Engineer: The target is a helix-turn-helix transcriptional regulator from Methanobrevibacter, possibly just one domain of it, and the binder is a nanobody.

Target sequence: MALEEKLYGNQFERNIVGSAIKSISNKWTFYILKDLFLGKKRFTQFQENRPNLDNKSLSRCLKSMENNNLIEKKINNHETEYFLTSKGMKLNKILYELIIFALDTHDGDFYTNEEIMFIKETYIDILNL

Starting nanobody: QVQLVETGGGLVQPGGSLRLSCTASGFAFGDAIMNWVRQAPGKGLEWLSGISKFGGGTSYADSVKGRFTISRDNAKNTLYLQMNSLQPDDTAVYFCARGASLIYGGNPVGLDYWGQGTQVTVSS

This is the structural model for those sequences.
Amino acid sequence: MALEEKLYGNQFERNIVGSAIKSISNKWTFYILKDLFLGKKRFTQFQENRPNLDNKSLSRCLKSMENNNLIEKKINNHETEYFLTSKGMKLNKILYELIIFALDTHDGDFYTNEEIMFIKETYIDILNL
Amino acid sequence: QVQLVETGGGLVQPGGSLRLSCTASGFAFGDAIMNWVRQAPGKGLEWLSGISKFGGGTSYADSVKGRFTISRDNAKNTLYLQMNSLQPDDTAVYFCARGASLIYGGNPVGLDYWGQGTQVTVSS
């Protein structure tokens, strides 16, 4: 298969950008991903401090992430727990760049330099970079 | 074995100051993000402040910003919290804790090792 066909293909299956976006298209995906890097693994843990994340929305997000092979679930002590797959772990750099984009595009006085350094170091550690 | 030992707590009058220390052992202190957390009587944990590995990055909870100052001395494996303008609602057990924390609603997440805590009481 020629490189051009691998990159652009037809509009549905071989588009390199579209394929990547499809895996992460649920609006809660990066919030749950962040929680998983922190070591959260249970349904109720993902809802902590998120009053707008109801059971149906979380179930849909987790199912989508599972179907895209970003997470897997396991039964441990009669409870369902969720873990990142090796594919899901590769989203760490994308999540970091989202954070950098947010820091770079705020007004210059919204974050102090000390806060920016702290946020960057915190996410480098959490995301295993 | 990782150990974190807080000292410097005690009784102080409103408006007073205290300096807390946390001596670390059993890990490479200069490689760790460090934090202060407190627990008031009958309440949940409240993250107060964090500091980057070399001390240049700091962040504070709104409740203590401007009154408390986090610092570290990596040569002495010691974390500090300077607390000024103390008020009765600052009464709590104060913990140092190791780790990179994401804070949700003031609650710390991601801290892997905690000290035993030191009591701070602000009362007339």

What site does it cover?

Analyst: A largely helical surface. All structures and binding outcomes here are computed predictions, not measurements. Numbering runs sequentially along each chain, without an antibody scheme.

The binder's Ile33, Trp47 and Ser59 gather around target Phe118, and its Lys65 forms a salt bridge with target Glu115. In the CDR3 loop, Leu102 rests against the target's Lys34, Leu38, Tyr123 and Ile126. Each candidate is compared with the best design so far, called the reference.

Engineer: Could I33V+T58E give the binder a tighter hold on the target?

Analyst: No, the predicted hold is far looser. In the reference, CDR1's Ile33 lies against target Phe118 and Glu121, while CDR2's Thr58 shares a backbone hydrogen bond with target Glu114. The candidate cannot be placed reliably. Valine may leave a gap and glutamate may repel Glu114, but their effects cannot be separated.

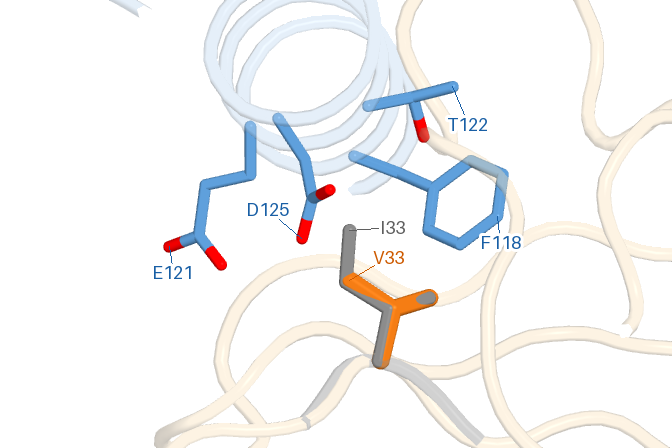
I33V overlaid on the reference pose near target Phe118 and Glu121, with the old side chain gray, the new one orange and target residues blue. In every panel, a dashed line is a polar contact in that particular model; a bond that most other predictions lack is treated as absent in the text.

Engineer: How does G56Y affect the thermodynamic favourability of binding?

Analyst: It goes down sharply in the prediction. Gly56 in CDR2 only grazes target Glu114 and Met117, and with tyrosine no dependable binding arrangement emerges. The loop may lack room for a ring, or need a backbone shape that glycine adopts more easily.

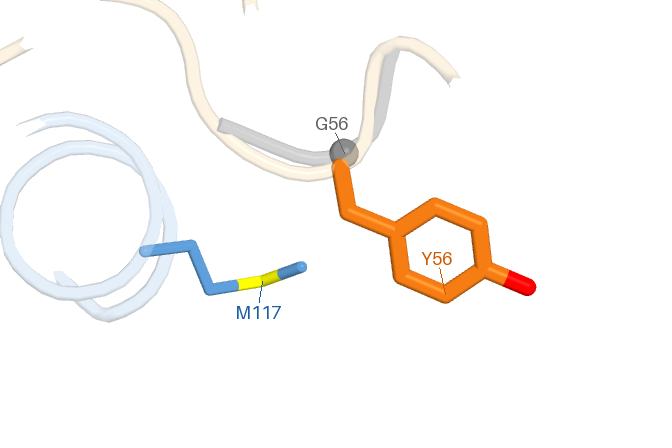
G56Y overlaid on the reference pose, beside target Met117.

Engineer: Should I33E+Y104N be avoided?

Analyst: Yes, predicted binding drops steeply. In the reference, binder Ile33 meets target Phe118 and Glu121, and CDR3's Tyr104 hydrogen-bonds to target Lys34 and leans on Asn49. The new contacts are uncertain. Glutamate would put a negative charge near Glu121, and asparagine lacks tyrosine's reach, so either could be responsible.

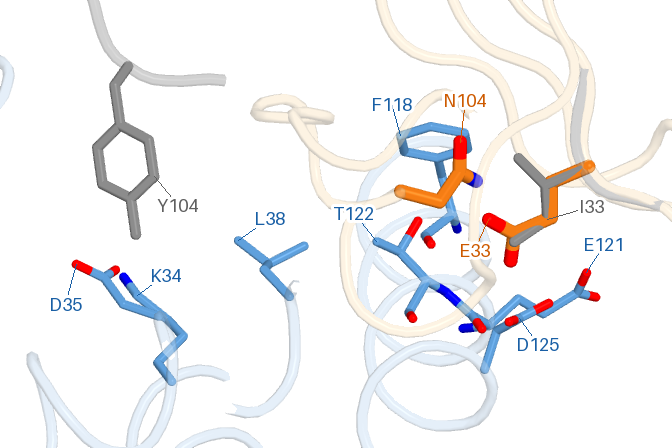
I33E+Y104N overlaid on the reference pose, with target Lys34, Asp35, Phe118 and Glu121.

Engineer: What's the binding outcome of F54N+G110K?

Analyst: A predicted improvement, making this the reference. Neither original residue has a steady target contact. Now Asn54 in CDR2 brushes target Met117, while Lys110 in CDR3 hydrogen-bonds to the backbone of target Phe37 and rests on Leu38. Binder Lys53 also takes over from Ser52 in packing against target Glu121. Removing an unengaged aromatic ring could help, as could the added contacts; this pair alone cannot tell us which.

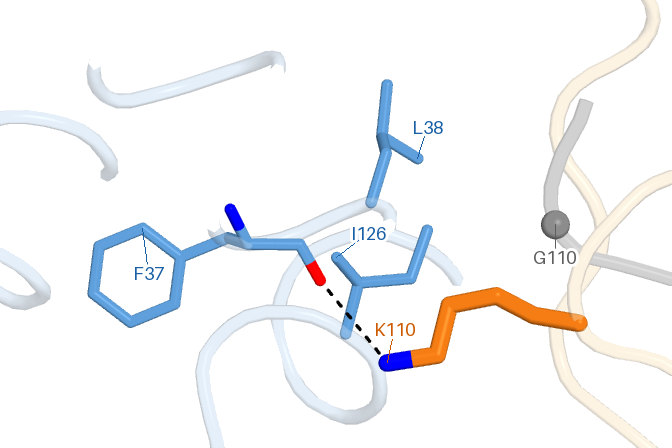
G110K with target Phe37, Leu38 and Ile126.

Engineer: Were the binder to carry I33V+S101N, how would it fare?

Analyst: Likely far worse than the reference, where binder Ile33 contacts target Phe118, Glu121 and Thr122, and CDR3's Ser101 just reaches Thr122. The candidate has no trustworthy placement. A second loss involving valine suggests that isoleucine's extra carbon matters, although I33V has a partner substitution both times.

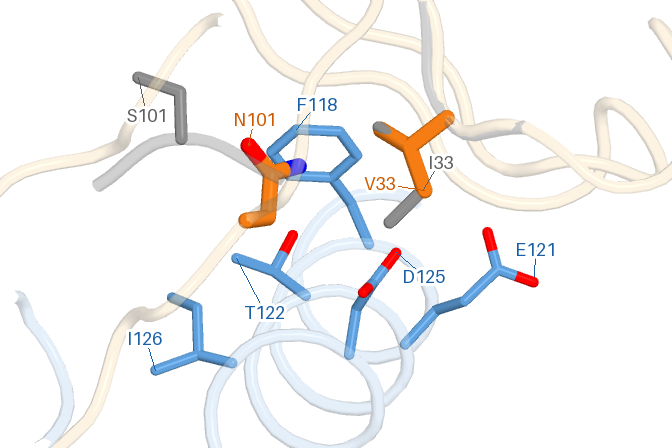
I33V+S101N overlaid on the reference pose, with target Phe118, Glu121 and Thr122.

Engineer: Does the S52R+G57L candidate lose or gain affinity?

Analyst: It is predicted to lose a great deal. Both CDR2 residues lightly touch the target helix, Ser52 at Phe118 and Glu121, and Gly57 at Glu114, Met117 and Phe118. Where their replacements sit is unresolved. Arginine could in principle pair with Glu121, but two bulky side chains may simply hold the loop away from the helix.

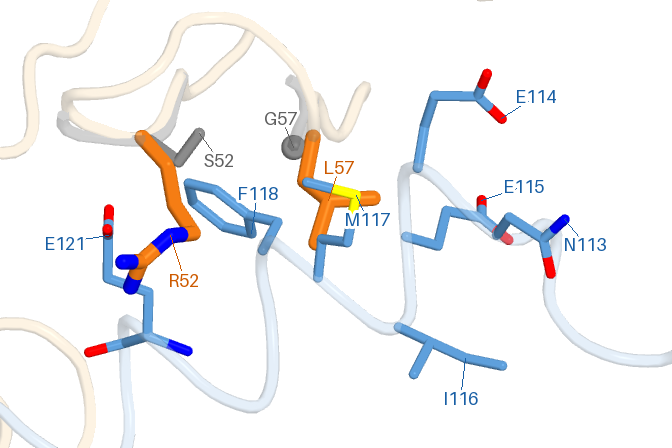
S52R+G57L overlaid on the reference pose, with target Glu114, Met117, Phe118 and Glu121.

Engineer: Could G50Y tighten the binder's hold?

Analyst: No, a much looser hold is expected. Gly50 in CDR2 sits at the edge of target Phe118, and the tyrosine candidate yields no convincing complex. Since other binder side chains already surround Phe118, an added ring probably crowds the space it occupies.

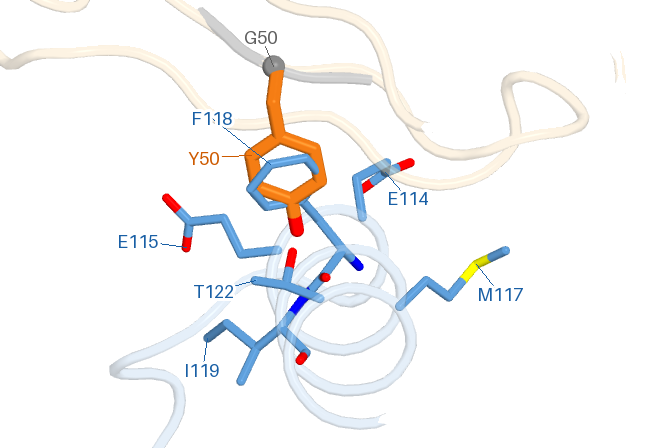
G50Y overlaid on the reference pose, with target Glu115, Phe118 and Ile119.

Engineer: What happens to the favourability of binding with N54S+T58H?

Analyst: It is computed to go up, and both substitutions carry forward. Binder Ser54 skims target Met117 just as asparagine does. His58 keeps threonine's backbone-to-backbone hydrogen bond with target Glu114, adds one with Glu115 and packs against Glu114. The ring may seat CDR2 more snugly at the start of that helix, though a contribution from Ser54 cannot be excluded.

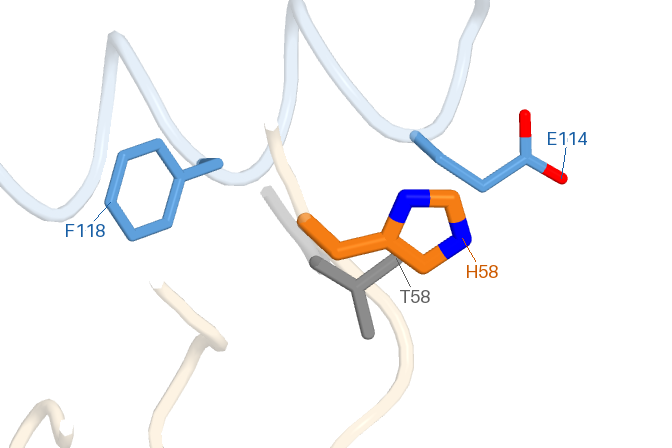
T58H with target Glu114 and Phe118.

Engineer: Should K110G be avoided?

Analyst: No, it boosts predicted binding and becomes the reference. Binder Lys110 hydrogen-bonds to the backbones of target Phe37 and Ile126 and lies on Leu38, whereas glycine merely grazes Leu38. Elsewhere, though, binder Ile33 gains packing against target Thr122, and Tyr104 gains a hydrogen bond to target Asp35. Glycine may let CDR3 settle better, outweighing lysine's own contacts. This also hints that the earlier F54N+G110K gain comes from position 54.

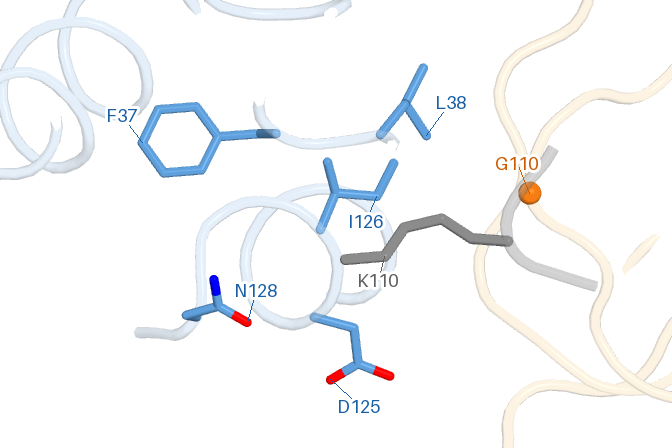
K110G with target Phe37, Leu38 and Ile126.

Engineer: What does A100L do to binding?

Analyst: It brings a large predicted reduction. Ala100 in CDR3 fits against target Thr122 and Ile126, while leucine meets Asp125 and Ile126. Meanwhile, binder Leu102 loses its packing with target Lys34, Tyr123 and Ile126. The larger side chain seems to prop the loop away from the surface, at its neighbour's expense.

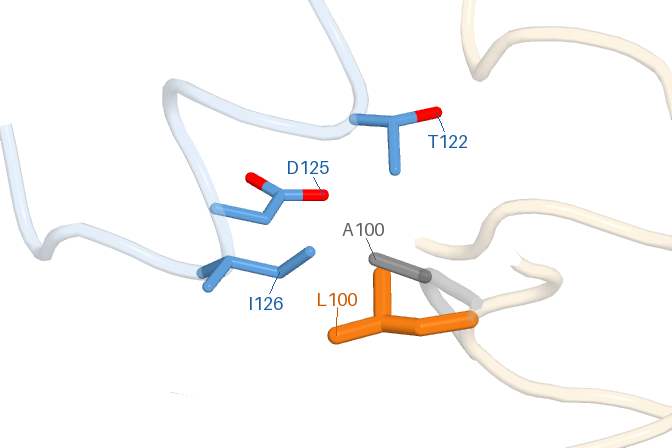
A100L with target Thr122, Asp125 and Ile126.

Engineer: How would a binder carrying G57H+L102I fare against the target?

Analyst: Likely much worse than the reference. There, binder Gly57 lies close to target Glu114, Met117 and Phe118, and Leu102 nestles among target Lys34, Leu38, Tyr123 and Ile126. The candidate's contacts are too uncertain to read. Histidine may crowd the helix, or isoleucine, which branches nearer the backbone, may fit leucine's niche poorly.

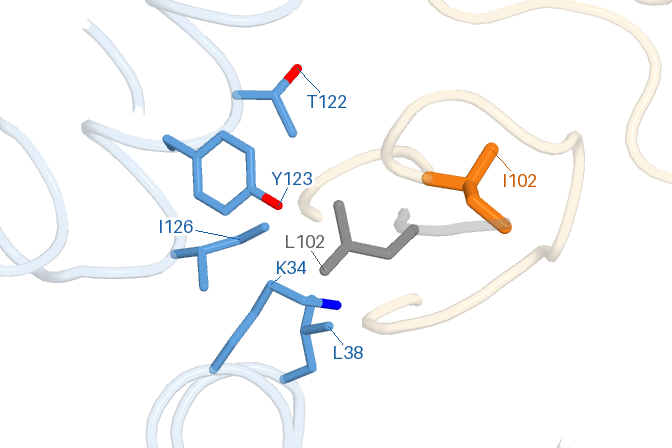
L102I with target Lys34, Leu38, Tyr123 and Ile126.

Engineer: Is affinity gained or lost with H58D?

Analyst: Predicted affinity falls by a wide margin. Binder Asp58 retains both backbone hydrogen bonds, with target Glu114 and Glu115, but gives up histidine's packing against Glu114. It also brings a negative charge toward two glutamates. Repulsion and lost packing plausibly explain why keeping the backbone bonds is not enough.

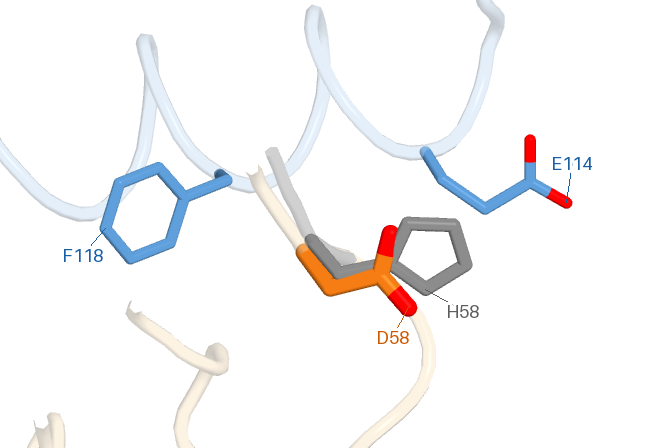
H58D with target Glu114 and Phe118.

Engineer: Could G57K+S101A give a tighter hold?

Analyst: No, the modelled hold is far looser. Binder Gly57 has only glancing contact with target Glu114, Met117 and Phe118, as does Ser101 with target Thr122 and Ile126. No reliable arrangement emerges for the candidate. Leucine, histidine and lysine at 57 all accompany large losses, suggesting a shortage of space, but each comes with another substitution. Here, losing the serine hydroxyl could also matter.

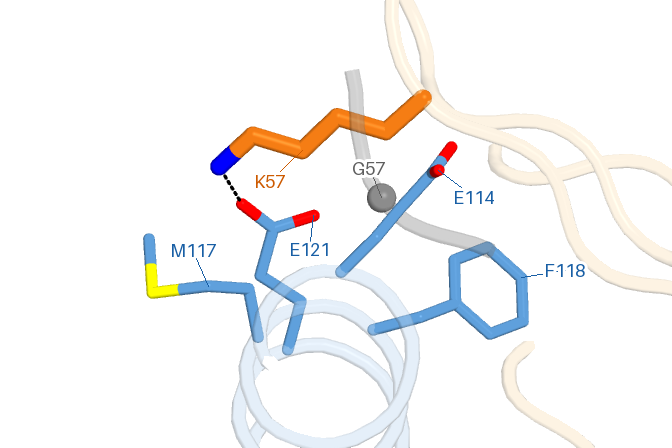
G57K with target Glu114, Met117, Phe118 and Glu121.

Engineer: How is the favourability of binding affected by L102F+G110S?

Analyst: It is predicted to go down markedly. Where binder Leu102 contacts target Lys34, Leu38, Tyr123 and Ile126, phenylalanine keeps only Leu38. Binder Ser110 replaces glycine's light touch with a hydrogen bond to the Leu38 backbone, but Tyr104 loses its bond to target Asp35 and its packing on Leu38. The ring may be too broad for leucine's niche, although serine could also be reshaping CDR3.

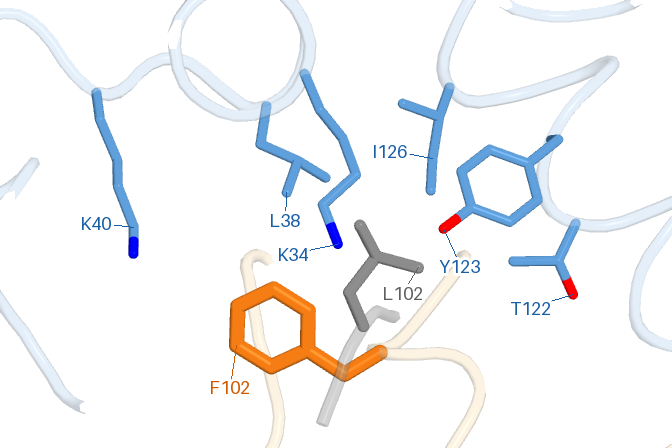
L102F with target Lys34, Leu38, Tyr123 and Ile126.

Engineer: Should H58Y+Y104L be avoided?

Analyst: Yes, predicted binding drops, though less severely. Binder Tyr58 preserves the packing and backbone bond with target Glu114 but loses the bond with Glu115. Leu104 finds no stable partner, whereas Tyr104 hydrogen-bonds to target Asp35 and lies against Leu38 and Asn49. That partly polar patch probably suits a ring bearing a hydroxyl, but both substitutions remove contacts.

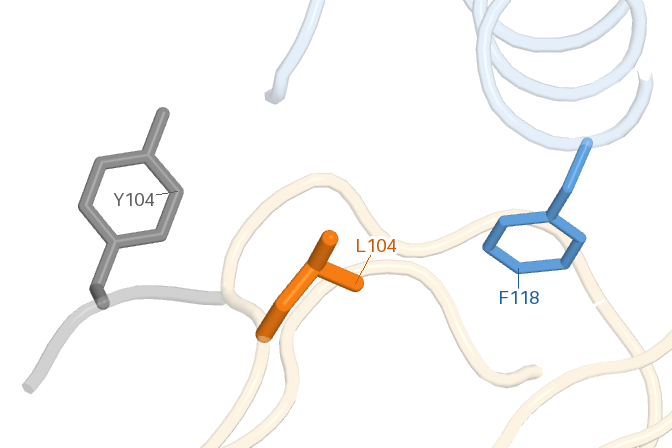
Y104L with target Phe118, the reference binder overlaid on the candidate's pose.

Engineer: What's the binding outcome of V109E?

Analyst: A large reduction in computed binding. Val109 in CDR3 sits lightly against target Leu38 and Lys40. Glutamate forms a salt bridge with Lys40 but also comes close to target Glu48, and binder Ser52 picks up packing on target Glu121. Repulsion from Glu48, perhaps with the cost of stripping water from a charge, appears to outweigh those additions.

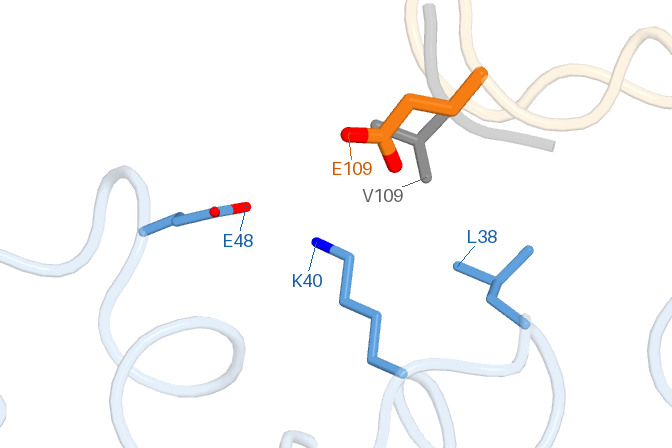
V109E with target Leu38, Lys40 and Glu48.

Engineer: Were the binder to carry S101L, how would it compare?

Analyst: Likely far worse than the reference. Binder Ser101 brushes target Thr122 and Ile126, and leucine brushes only Thr122. Binder Ile33 loses its packing on Thr122, while Ser52 and Ala100 gain contact with target Glu121 and Asp125 respectively. These small shifts do not explain so large a loss.

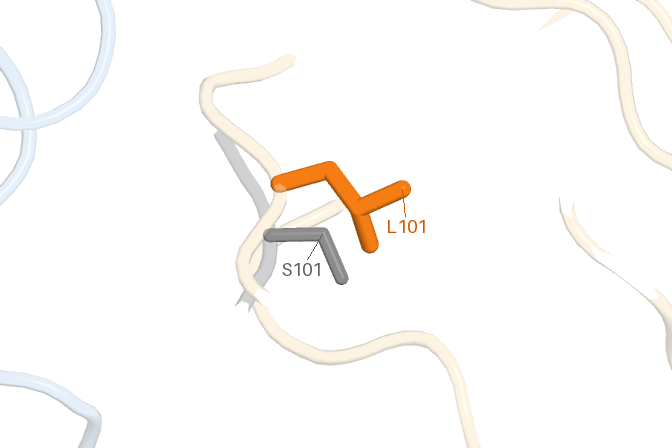
S101L, with no target residue near enough to be drawn.

Engineer: Does A100S+V109A lose or gain affinity?

Analyst: It loses heavily in the prediction. Binder Ser100 stays against target Ile126 but trades alanine's packing on Thr122 for a hydrogen bond to Asp125. Ala109 grazes target Leu38 and Lys40 much as valine does. Binder Tyr104, however, loses its bond to target Asp35 and its packing on Leu38, suggesting that one or both substitutions shift CDR3.

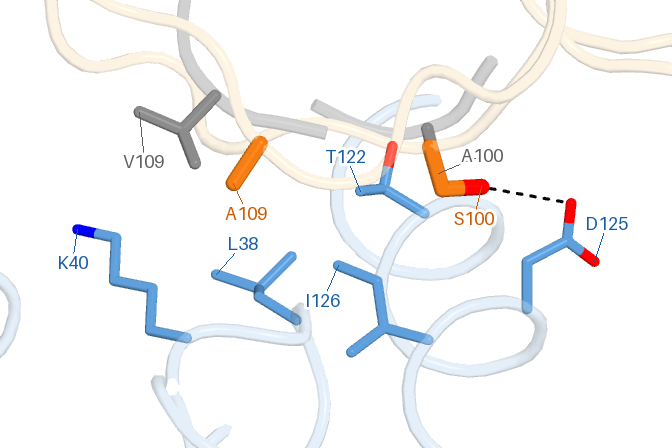
A100S+V109A with target Leu38, Lys40, Thr122, Asp125 and Ile126.

Engineer: Which design is best overall?

Analyst: The reference reached with K110G, which has a confidently modelled interface and is predicted to bind far better than the start. With position 110 back at glycine, its net change is F54S+T58H.

Final nanobody: QVQLVETGGGLVQPGGSLRLSCTASGFAFGDAIMNWVRQAPGKGLEWLSGISKSGGGHSYADSVKGRFTISRDNAKNTLYLQMNSLQPDDTAVYFCARGASLIYGGNPVGLDYWGQGTQVTVSS

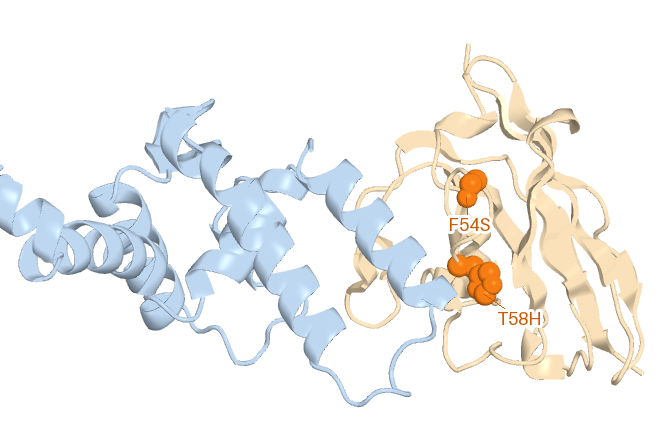
The final complex, with the target pale blue, the binder pale orange and the side chains changed by F54S+T58H as orange spheres.

Engineer: What does this target want from a binder?

Analyst: The predictions favour a close fit at two patches. Target Phe118 takes the binder's hydrophobic Ile33 and Trp47, alongside Ser59. The niche formed by target Lys34, Leu38, Tyr123 and Ile126 takes leucine at binder position 102, supported by a small alanine at 100 and a tyrosine at 104 that can both pack and hydrogen-bond to target Asp35.

Along the acidic helix, they favour the design with histidine at binder position 58, against target Glu114, while binder Lys53 and Lys65 pair with target Asp125 and Glu115. They also favour keeping glycine at binder positions 50, 56 and 110, serine at 101 and, on evidence from paired substitutions only, small residues at 52, 54 and 57.

They disfavour negative charge at 58 or 109, and added bulk where the loops run close to the target. A new hydrogen bond or salt bridge can accompany weaker predicted binding, so each must be weighed against nearby charges and the contacts lost elsewhere in the loop.